# Fitting a minibinder to a methyl-accepting transducer domain

How does a small protein grip a helical surface where greasy side chains lie among amides and charges? Covering nonpolar groups releases ordered water, but covering polar ones is costly unless they find new partners. Here an 81-residue minibinder faces that problem on a methyl-accepting transducer domain-containing protein from Synergistales.

Target: MYTSQQEQSRDVFDPPGALDASGERTLQVRQAASSVGTALTSVLSRIGDFRTFTRSVGAIASKTQALAINAAIEAAKAGEAGRGFSVIAREINDLSTRSKEASREIAATIEEVEERLKTIQDDQQKARDHLFALLAGEGVRRQAPPSEETGGPS

Starting binder: MNPKLRAIEAFQEAVRRIEEAPEGPREAAEAFLRAARRFLEEARGWSPRERAVVARHLRDEARVLRPRLGEDLEELLRELR

Predicted starting complex, target first:
């Protein structure tokens, strides 16, 4: 293999055991990609915790509503004597209904946010894989003649 | 301890399951009407005033789930009167 001047100047192999500017940039990219992936996983776990909490609030509201309805039934049984208690039961029922509706709205938002985060996580993984393939092709190009290995993955 | 409270809680549990299940709107409406029928059947021995409270509650829940569900509920209420 002849050593044409065009091929020599661009393919110098990096010294073993030392990071040059190119190797340092590669390491920084790997660390950033890993950090983003870890952060996304952590946020998705937090979203799962919010889902559980929201379900608990909804269950409390539903049970409170059942108690309010039972109180309204007992007040109705008492007729005129139960009218004041019936008003209180209706207020508790209204509060419980509003709490259930708020819980449903929060759950819908959580589901939307979780779906978005999963898409971002998938996109981040794809971007990471493409970037690592590009960086691996760059390393191969530095070690080999350019004609066979210039087509890194895309 | 309180059988009326137990009946109310059973209905509320059924509604919660409908809201949590990833099913289509038709299946949710059918499940709601089944739960409503069961509750109304359990309430048949209750006083007219008590049954009126139950009917009002069922209407409120149907309205929250779907506007058109109220029409199907009214037919059920007439049937089980």
């Amino acid at each position: 293999m002849y050593t044409s001047q065009q091929e020599q100047s661009r393919d110098v192999f990096d010294p073993p055991g030392a990071l040059d500017a190119s190797g340092e940039r590669t390491l920084q990219v790997r660390q950033a990609a890993s950090s983003v992936g870890t952060a996304l996983t952590s946020v998705l776990s937090r979203i799962g915790d919010f889902r559980t909490f929201t379900r608990s609030v909804g269950a409390i509201a539903s049970k409170t509503q059942a108690l309010a309805i039972n109180a309204a039934i007992e007040a109705a049984k008492a007729g005129e004597a139960g009218r004041g208690f019936s008003v209180i039961a209706r207020e508790i029922n209204d509060l419980s209904t509003r709490s259930k509706e708020a819980s449903r709205e929060i759950a819908a938002t959580i589901e939307e946010v979780e779906e978005r985060l999963k898409t971002i996580q998938d996109d981040q993984q794809k971007a990471r894989d493409h970037l690592f393939a590009l960086l691996a092709g760059e390393g191969v190009r530095r070690q080999a003649p350019p004609s066979e290995e210039t087509g890194g993955p895309s | 301890m309180n059988p009326k409270l137990r009946a109310i809680e059973a209905f509320q549990e059924a509604v919660r399951r409908i809201e949590e299940a990833p099913e289509g709107p038709r299946e949710a409406a059918e499940a709601f009407l089944r739960a409503a029928r069961r509750f109304l059947e359990e309430a048949r021995g209750w006083s007219p005033r008590e049954r009126a409270v139950v009917a009002r509650h069922l209407r409120d829940e149907a309205r929250v789930l779907r506007p058109r569900l109220g029409e199907d509920l009214e037919e059920l209420l007439r049937e089980l009167r």

All structures and outcomes here are computed predictions, untested by experiment. Each round makes replacements in the running best, initially the starting binder.

## Round 1: I8W

I8W is predicted to reduce binding. In the binder's first helix, Ile8 nestles against the target's Ala66, Ile69, Asn70 and Ile73. With tryptophan, no reliable complex emerges, suggesting that the indole is too bulky for this spot.

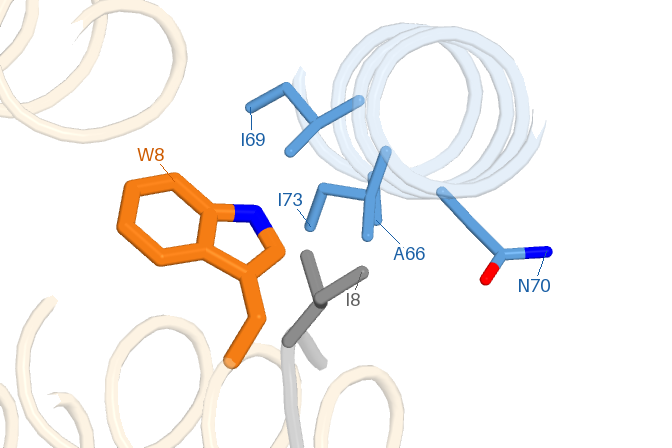
I8W beside target Ala66, Ile69, Asn70 and Ile73, with the old side chain gray, the new one orange and target residues blue. Throughout, dashed lines are the polar contacts of just the one model drawn; the description keeps to bonds found in a majority of the models.

## Round 2: H57L

Carrying H57L, the binder is expected to attach less firmly. His57, in its third helix, lies against the target's Gln65 and Ile69. Leucine leaves the docking uncertain, perhaps because a branched chain cannot substitute for a flat ring.

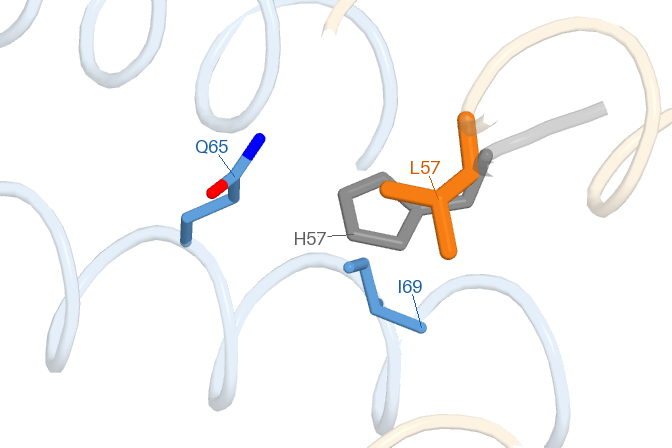
H57L with target Gln65 and Ile69.

## Round 3: K4R/V53F

Against the running best, K4R/V53F likely loses heavily on binding. The binder's Lys4 sits near the target's like-charged Lys77, while its Val53 contacts target Ala72 and Ile73. Arginine keeps the charge and phenylalanine adds bulk. The variant has no dependable placement, and either replacement could be responsible.

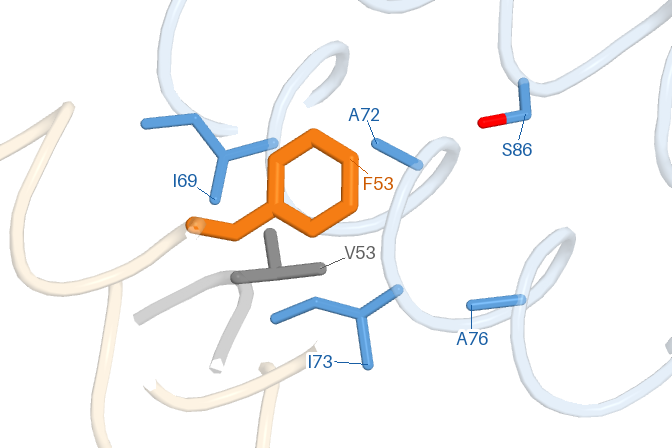
V53F among target Ile69, Ala72, Ile73, Ala76 and Ser86.

## Round 4: V54W

Per the model, V54W probably impairs recognition severely. Val54, in the binder's third helix, only grazes the target's Ile73. Tryptophan might seem able to close that gap, yet no credible bound arrangement appears. There may be little room for it.

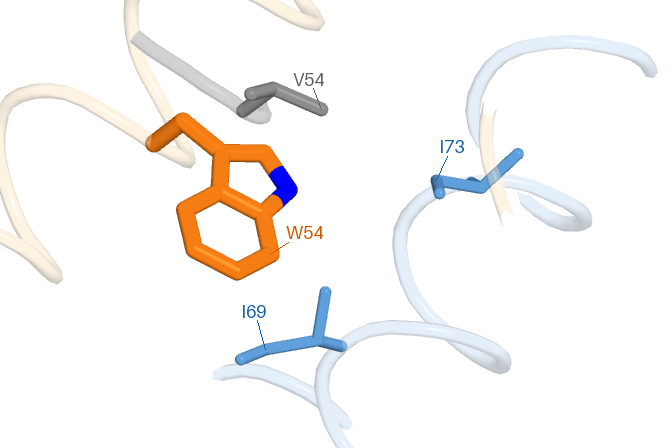
V54W near target Ile69 and Ile73.

## Round 5: V54Y

The binder bearing V54Y underperforms the running best in prediction. Tyrosine also fails to turn valine's light touch on target Ile73 into a well-defined complex. Both results suggest that large rings crowd this position.

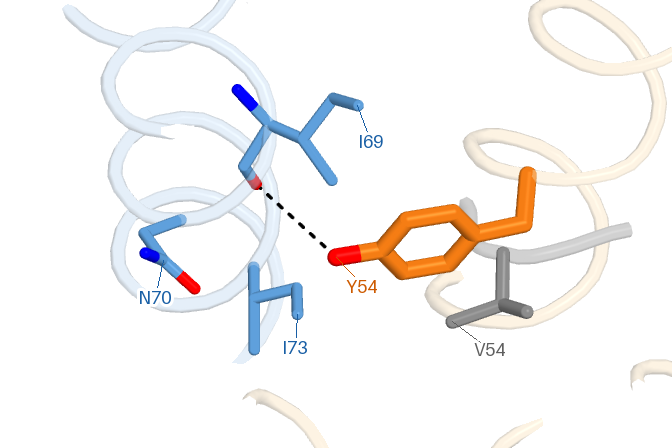
V54Y near target Ile69, Asn70 and Ile73.

## Round 6: K4I/I8T

K4I/I8T leaves a weaker predicted binder. Isoleucine removes the positive charge near the target's Lys77, while threonine puts a smaller, polar group against target Ala66, Ile69, Asn70 and Ile73. The docking becomes unreliable. Lost nonpolar contact is a plausible cause, but the two effects cannot be separated.

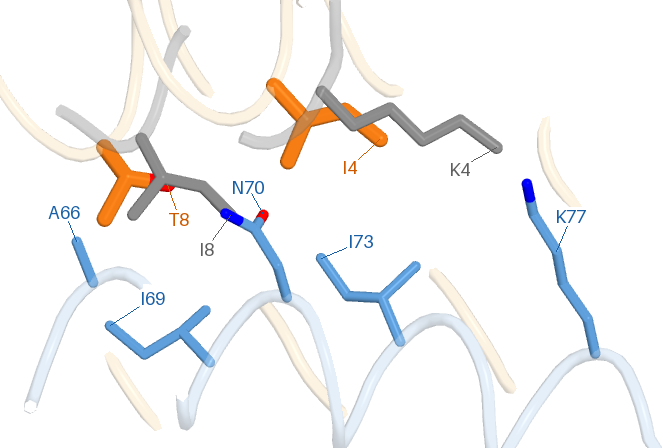
K4I/I8T with target Ala66, Ile69, Asn70, Ile73 and Lys77.

## Round 7: R49A

The predicted call on R49A is enhanced binding. Arg49, in the binder's third helix, rests on the target's Ala76, and alanine keeps that contact. A methyl group apparently suffices, favoring the helix and sparing the cost of confining a long, charged chain. This becomes the running best.

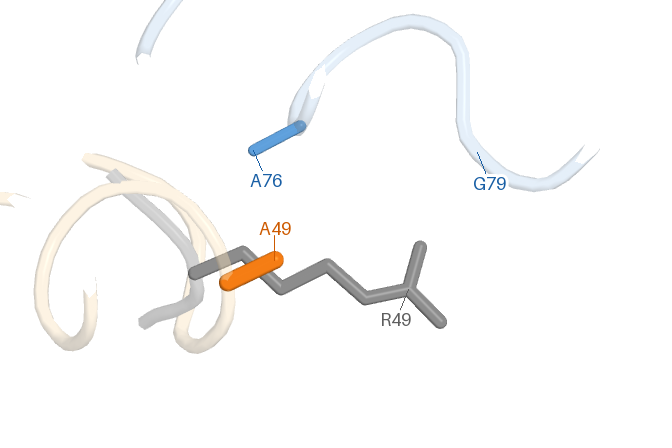
R49A beside target Ala76 and Gly79.

## Round 8: E9Y

With E9Y, the binder should attach about as firmly, by prediction. Glu9, in the first helix, lies against the target's Lys63 and forms a salt bridge with it. Tyrosine contacts target Ala66 instead. The exchange seems roughly even, and Glu9 stays.

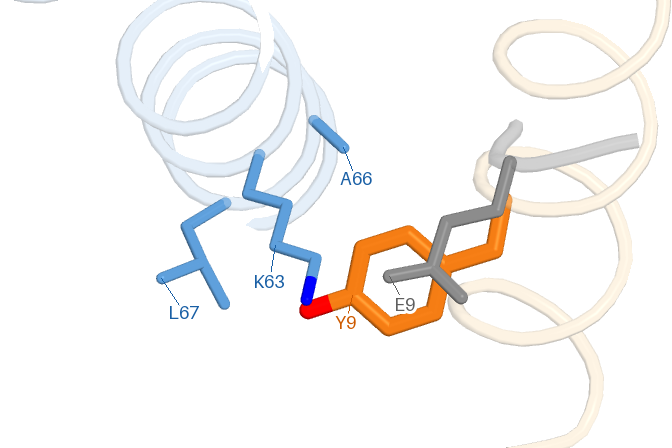
E9Y with target Lys63, Ala66 and Leu67.

## Round 9: R56W/E61Q

R56W/E61Q likely beats the running best on binding. In the third helix, Arg56 faces the target's like-charged Arg90, whereas tryptophan lies against target Ile69, Arg90 and Asn93. Gln61 gives up glutamate's salt bridge to target Lys100 and only brushes the surface.

The binder's Asp60 gains a hydrogen bond to target Asn93, and its Val64 reaches target Thr97, although its Gln12 trades a hydrogen bond to target Gln65 for simple contact. Swapping repulsion for a broad ring may explain the gain, but neither replacement is tested alone. Both carry forward.

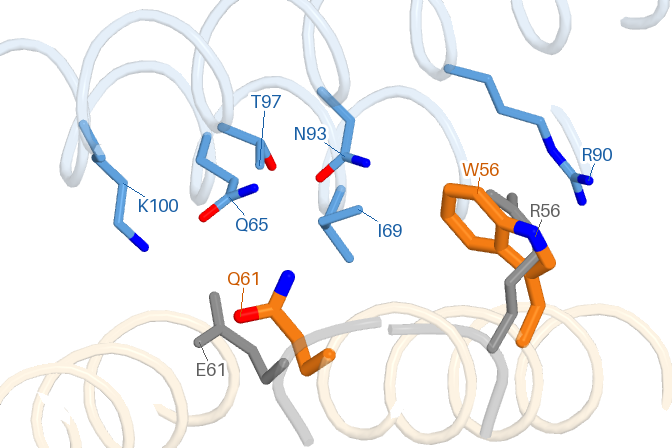
R56W/E61Q with target Gln65, Ile69, Arg90, Asn93, Thr97 and Lys100.

## Round 10: E9A/W56E

E9A/W56E probably impairs recognition greatly in the model. Ala9 loses glutamate's salt bridge to the target's Lys63 and makes no lasting contact. Glu56 pairs with target Arg90 but surrenders tryptophan's broad coverage, and the binder's Leu5 leaves target Ala66 and Leu67. The new charge pair evidently cannot offset the combined losses.

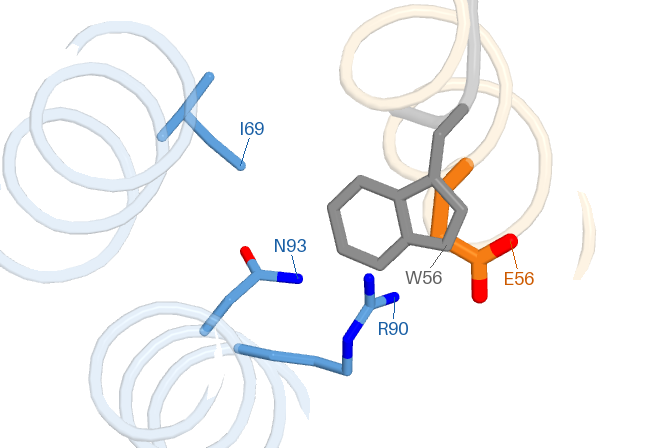
W56E with target Ile69, Arg90 and Asn93.

## Round 11: K4E

The binder bearing K4E is predicted to fall short of the running best. Near the start of the first helix, glutamate turns an apparent repulsion with the target's Lys77 into a salt bridge. The contacts do not explain the loss, and Lys4 stays.

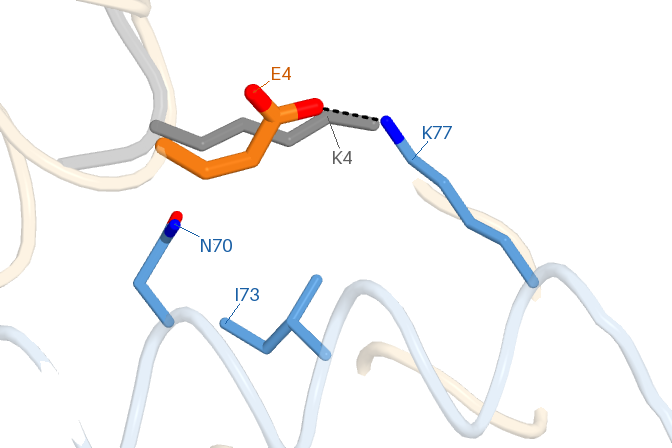
K4E near target Asn70, Ile73 and Lys77.

## Round 12: Q12N/V53A

Q12N/V53A yields a much weaker binder in prediction. The binder's Gln12 touches the target's Gln65 and Ala66, and its Val53 covers target Ala72 and Ile73. Both replacements shorten side chains, and no trustworthy complex results. Either may leave a gap.

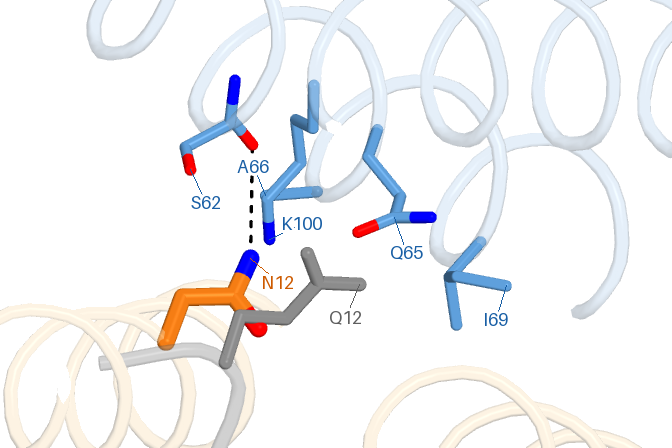
Q12N with target Ser62, Gln65, Ala66, Ile69 and Lys100.

## Round 13: V53M/W56Q

V53M/W56Q is predicted to reduce binding sharply. Flexible methionine replaces compact valine against the target's Ala72 and Ile73, while glutamine removes the ring against target Ile69, Arg90 and Asn93. The binder finds no convincing position, possibly from losing shape complementarity at either site.

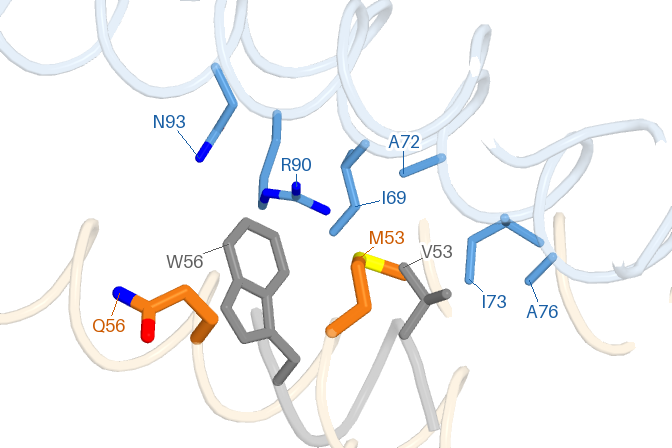
V53M/W56Q with target Ile69, Ala72, Ile73, Ala76, Arg90 and Asn93.

## Round 14: R68Y

Carrying R68Y, the binder is expected to hold less firmly. Arg68, in the third helix, lies near the target's Arg104. Tyrosine removes that like-charge pairing but makes no consistent contact, and the binder's Val64 loses target Thr97, which may account for the decline.

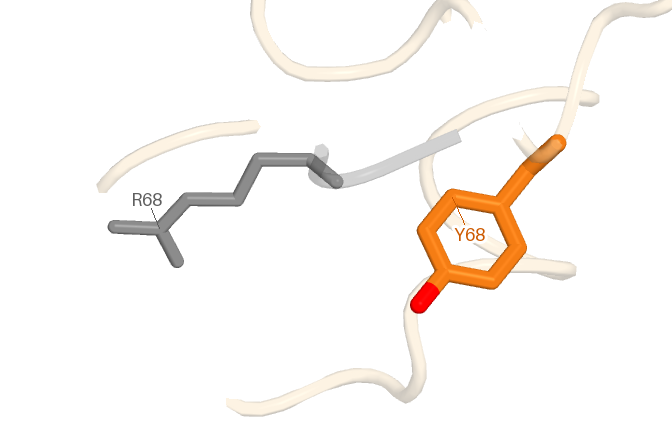
R68Y, with the old binder laid onto the new pose and no target residue close enough to draw.

## Round 15: E19L/H57F

Against the running best, E19L/H57F likely wins on binding. In the first helix, Leu19 replaces a salt bridge to the target's Arg104 with packing against that residue. His57 by now contacts only target Ile69, while Phe57 covers target Gln65 too, keeping the flat ring that leucine lacked in round 2.

The binder's Gln12 gains hydrogen bonds to target Ser62, including its backbone, and its Lys4 meets target Ile73, though its Leu5 loses target Asn70. Closer nonpolar fit may help, but the credit belongs to the pair. Both carry forward.

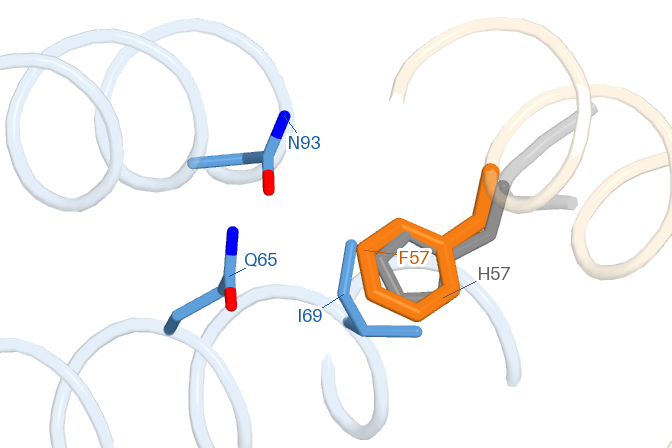
H57F with target Gln65, Ile69 and Asn93.

## Round 16: W56F/Q61L

Per the model, W56F/Q61L probably damages recognition badly. Phenylalanine offers the target's Arg90 and Asn93 a smaller ring than Trp56 does, and leucine puts a nonpolar group where Gln61 skims polar target Gln65 and Thr97. The docking is no longer dependable, and either change could be the cause.

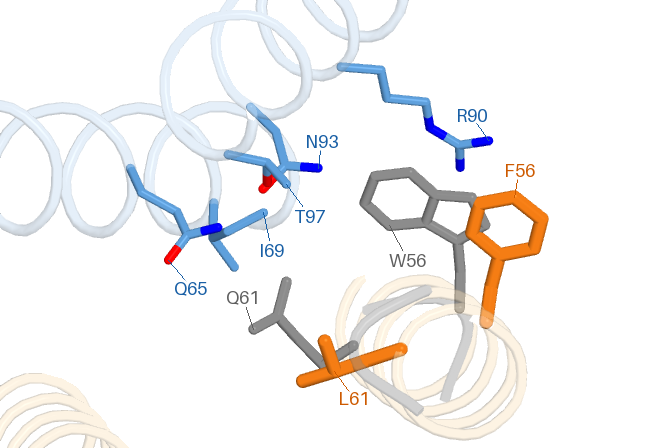
W56F/Q61L laid onto the earlier design's pose, with target Gln65, Ile69, Arg90, Asn93 and Thr97.

## What this target wants

The best design comes from round 15 and carries E19L/R49A/R56W/H57F/E61Q. Its interface is confidently modelled, and its predicted binding is far better than the starting binder's.

Final binder: MNPKLRAIEAFQEAVRRILEAPEGPREAAEAFLRAARRFLEEARGWSPAERAVVAWFLRDQARVLRPRLGEDLEELLRELR

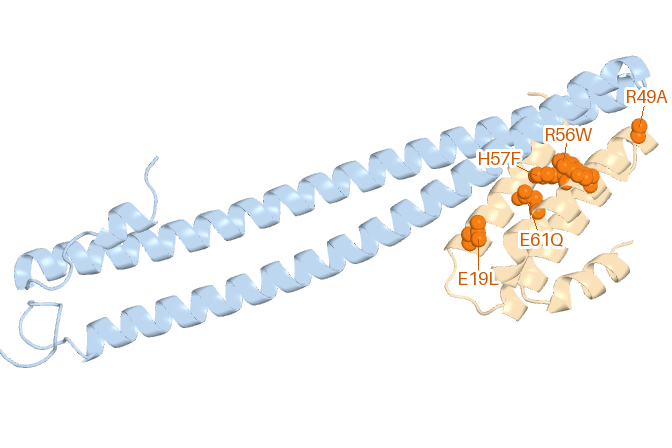
The final complex, with the target pale blue, the binder pale orange and side chains that differ from the start as orange spheres.

The predictions favor medium-sized aliphatic side chains, the binder's Leu5, Ile8 and Val53, over the target strip of Ala66, Leu67, Ile69, Ala72 and Ile73, with small Ala49 against target Ala76. They favor rings further along the third helix: Trp56 against target Arg90 and Asn93, and Phe57 against target Gln65 and Ile69. Binder Leu19 and Val64 extend the contact to target Arg104 and Thr97, while Asn2, Gln12 and Asp60 supply hydrogen bonds. The preferences at binder positions 12, 19, 53 and 56, and for Phe57, rest on paired replacements and are less certain.

The predictions disfavor large rings at binder positions 8 and 54, leucine at 57 and tyrosine at 68. They also caution against designing by charge alone, since neither a new salt bridge nor the removal of a like charge reliably improves predicted binding.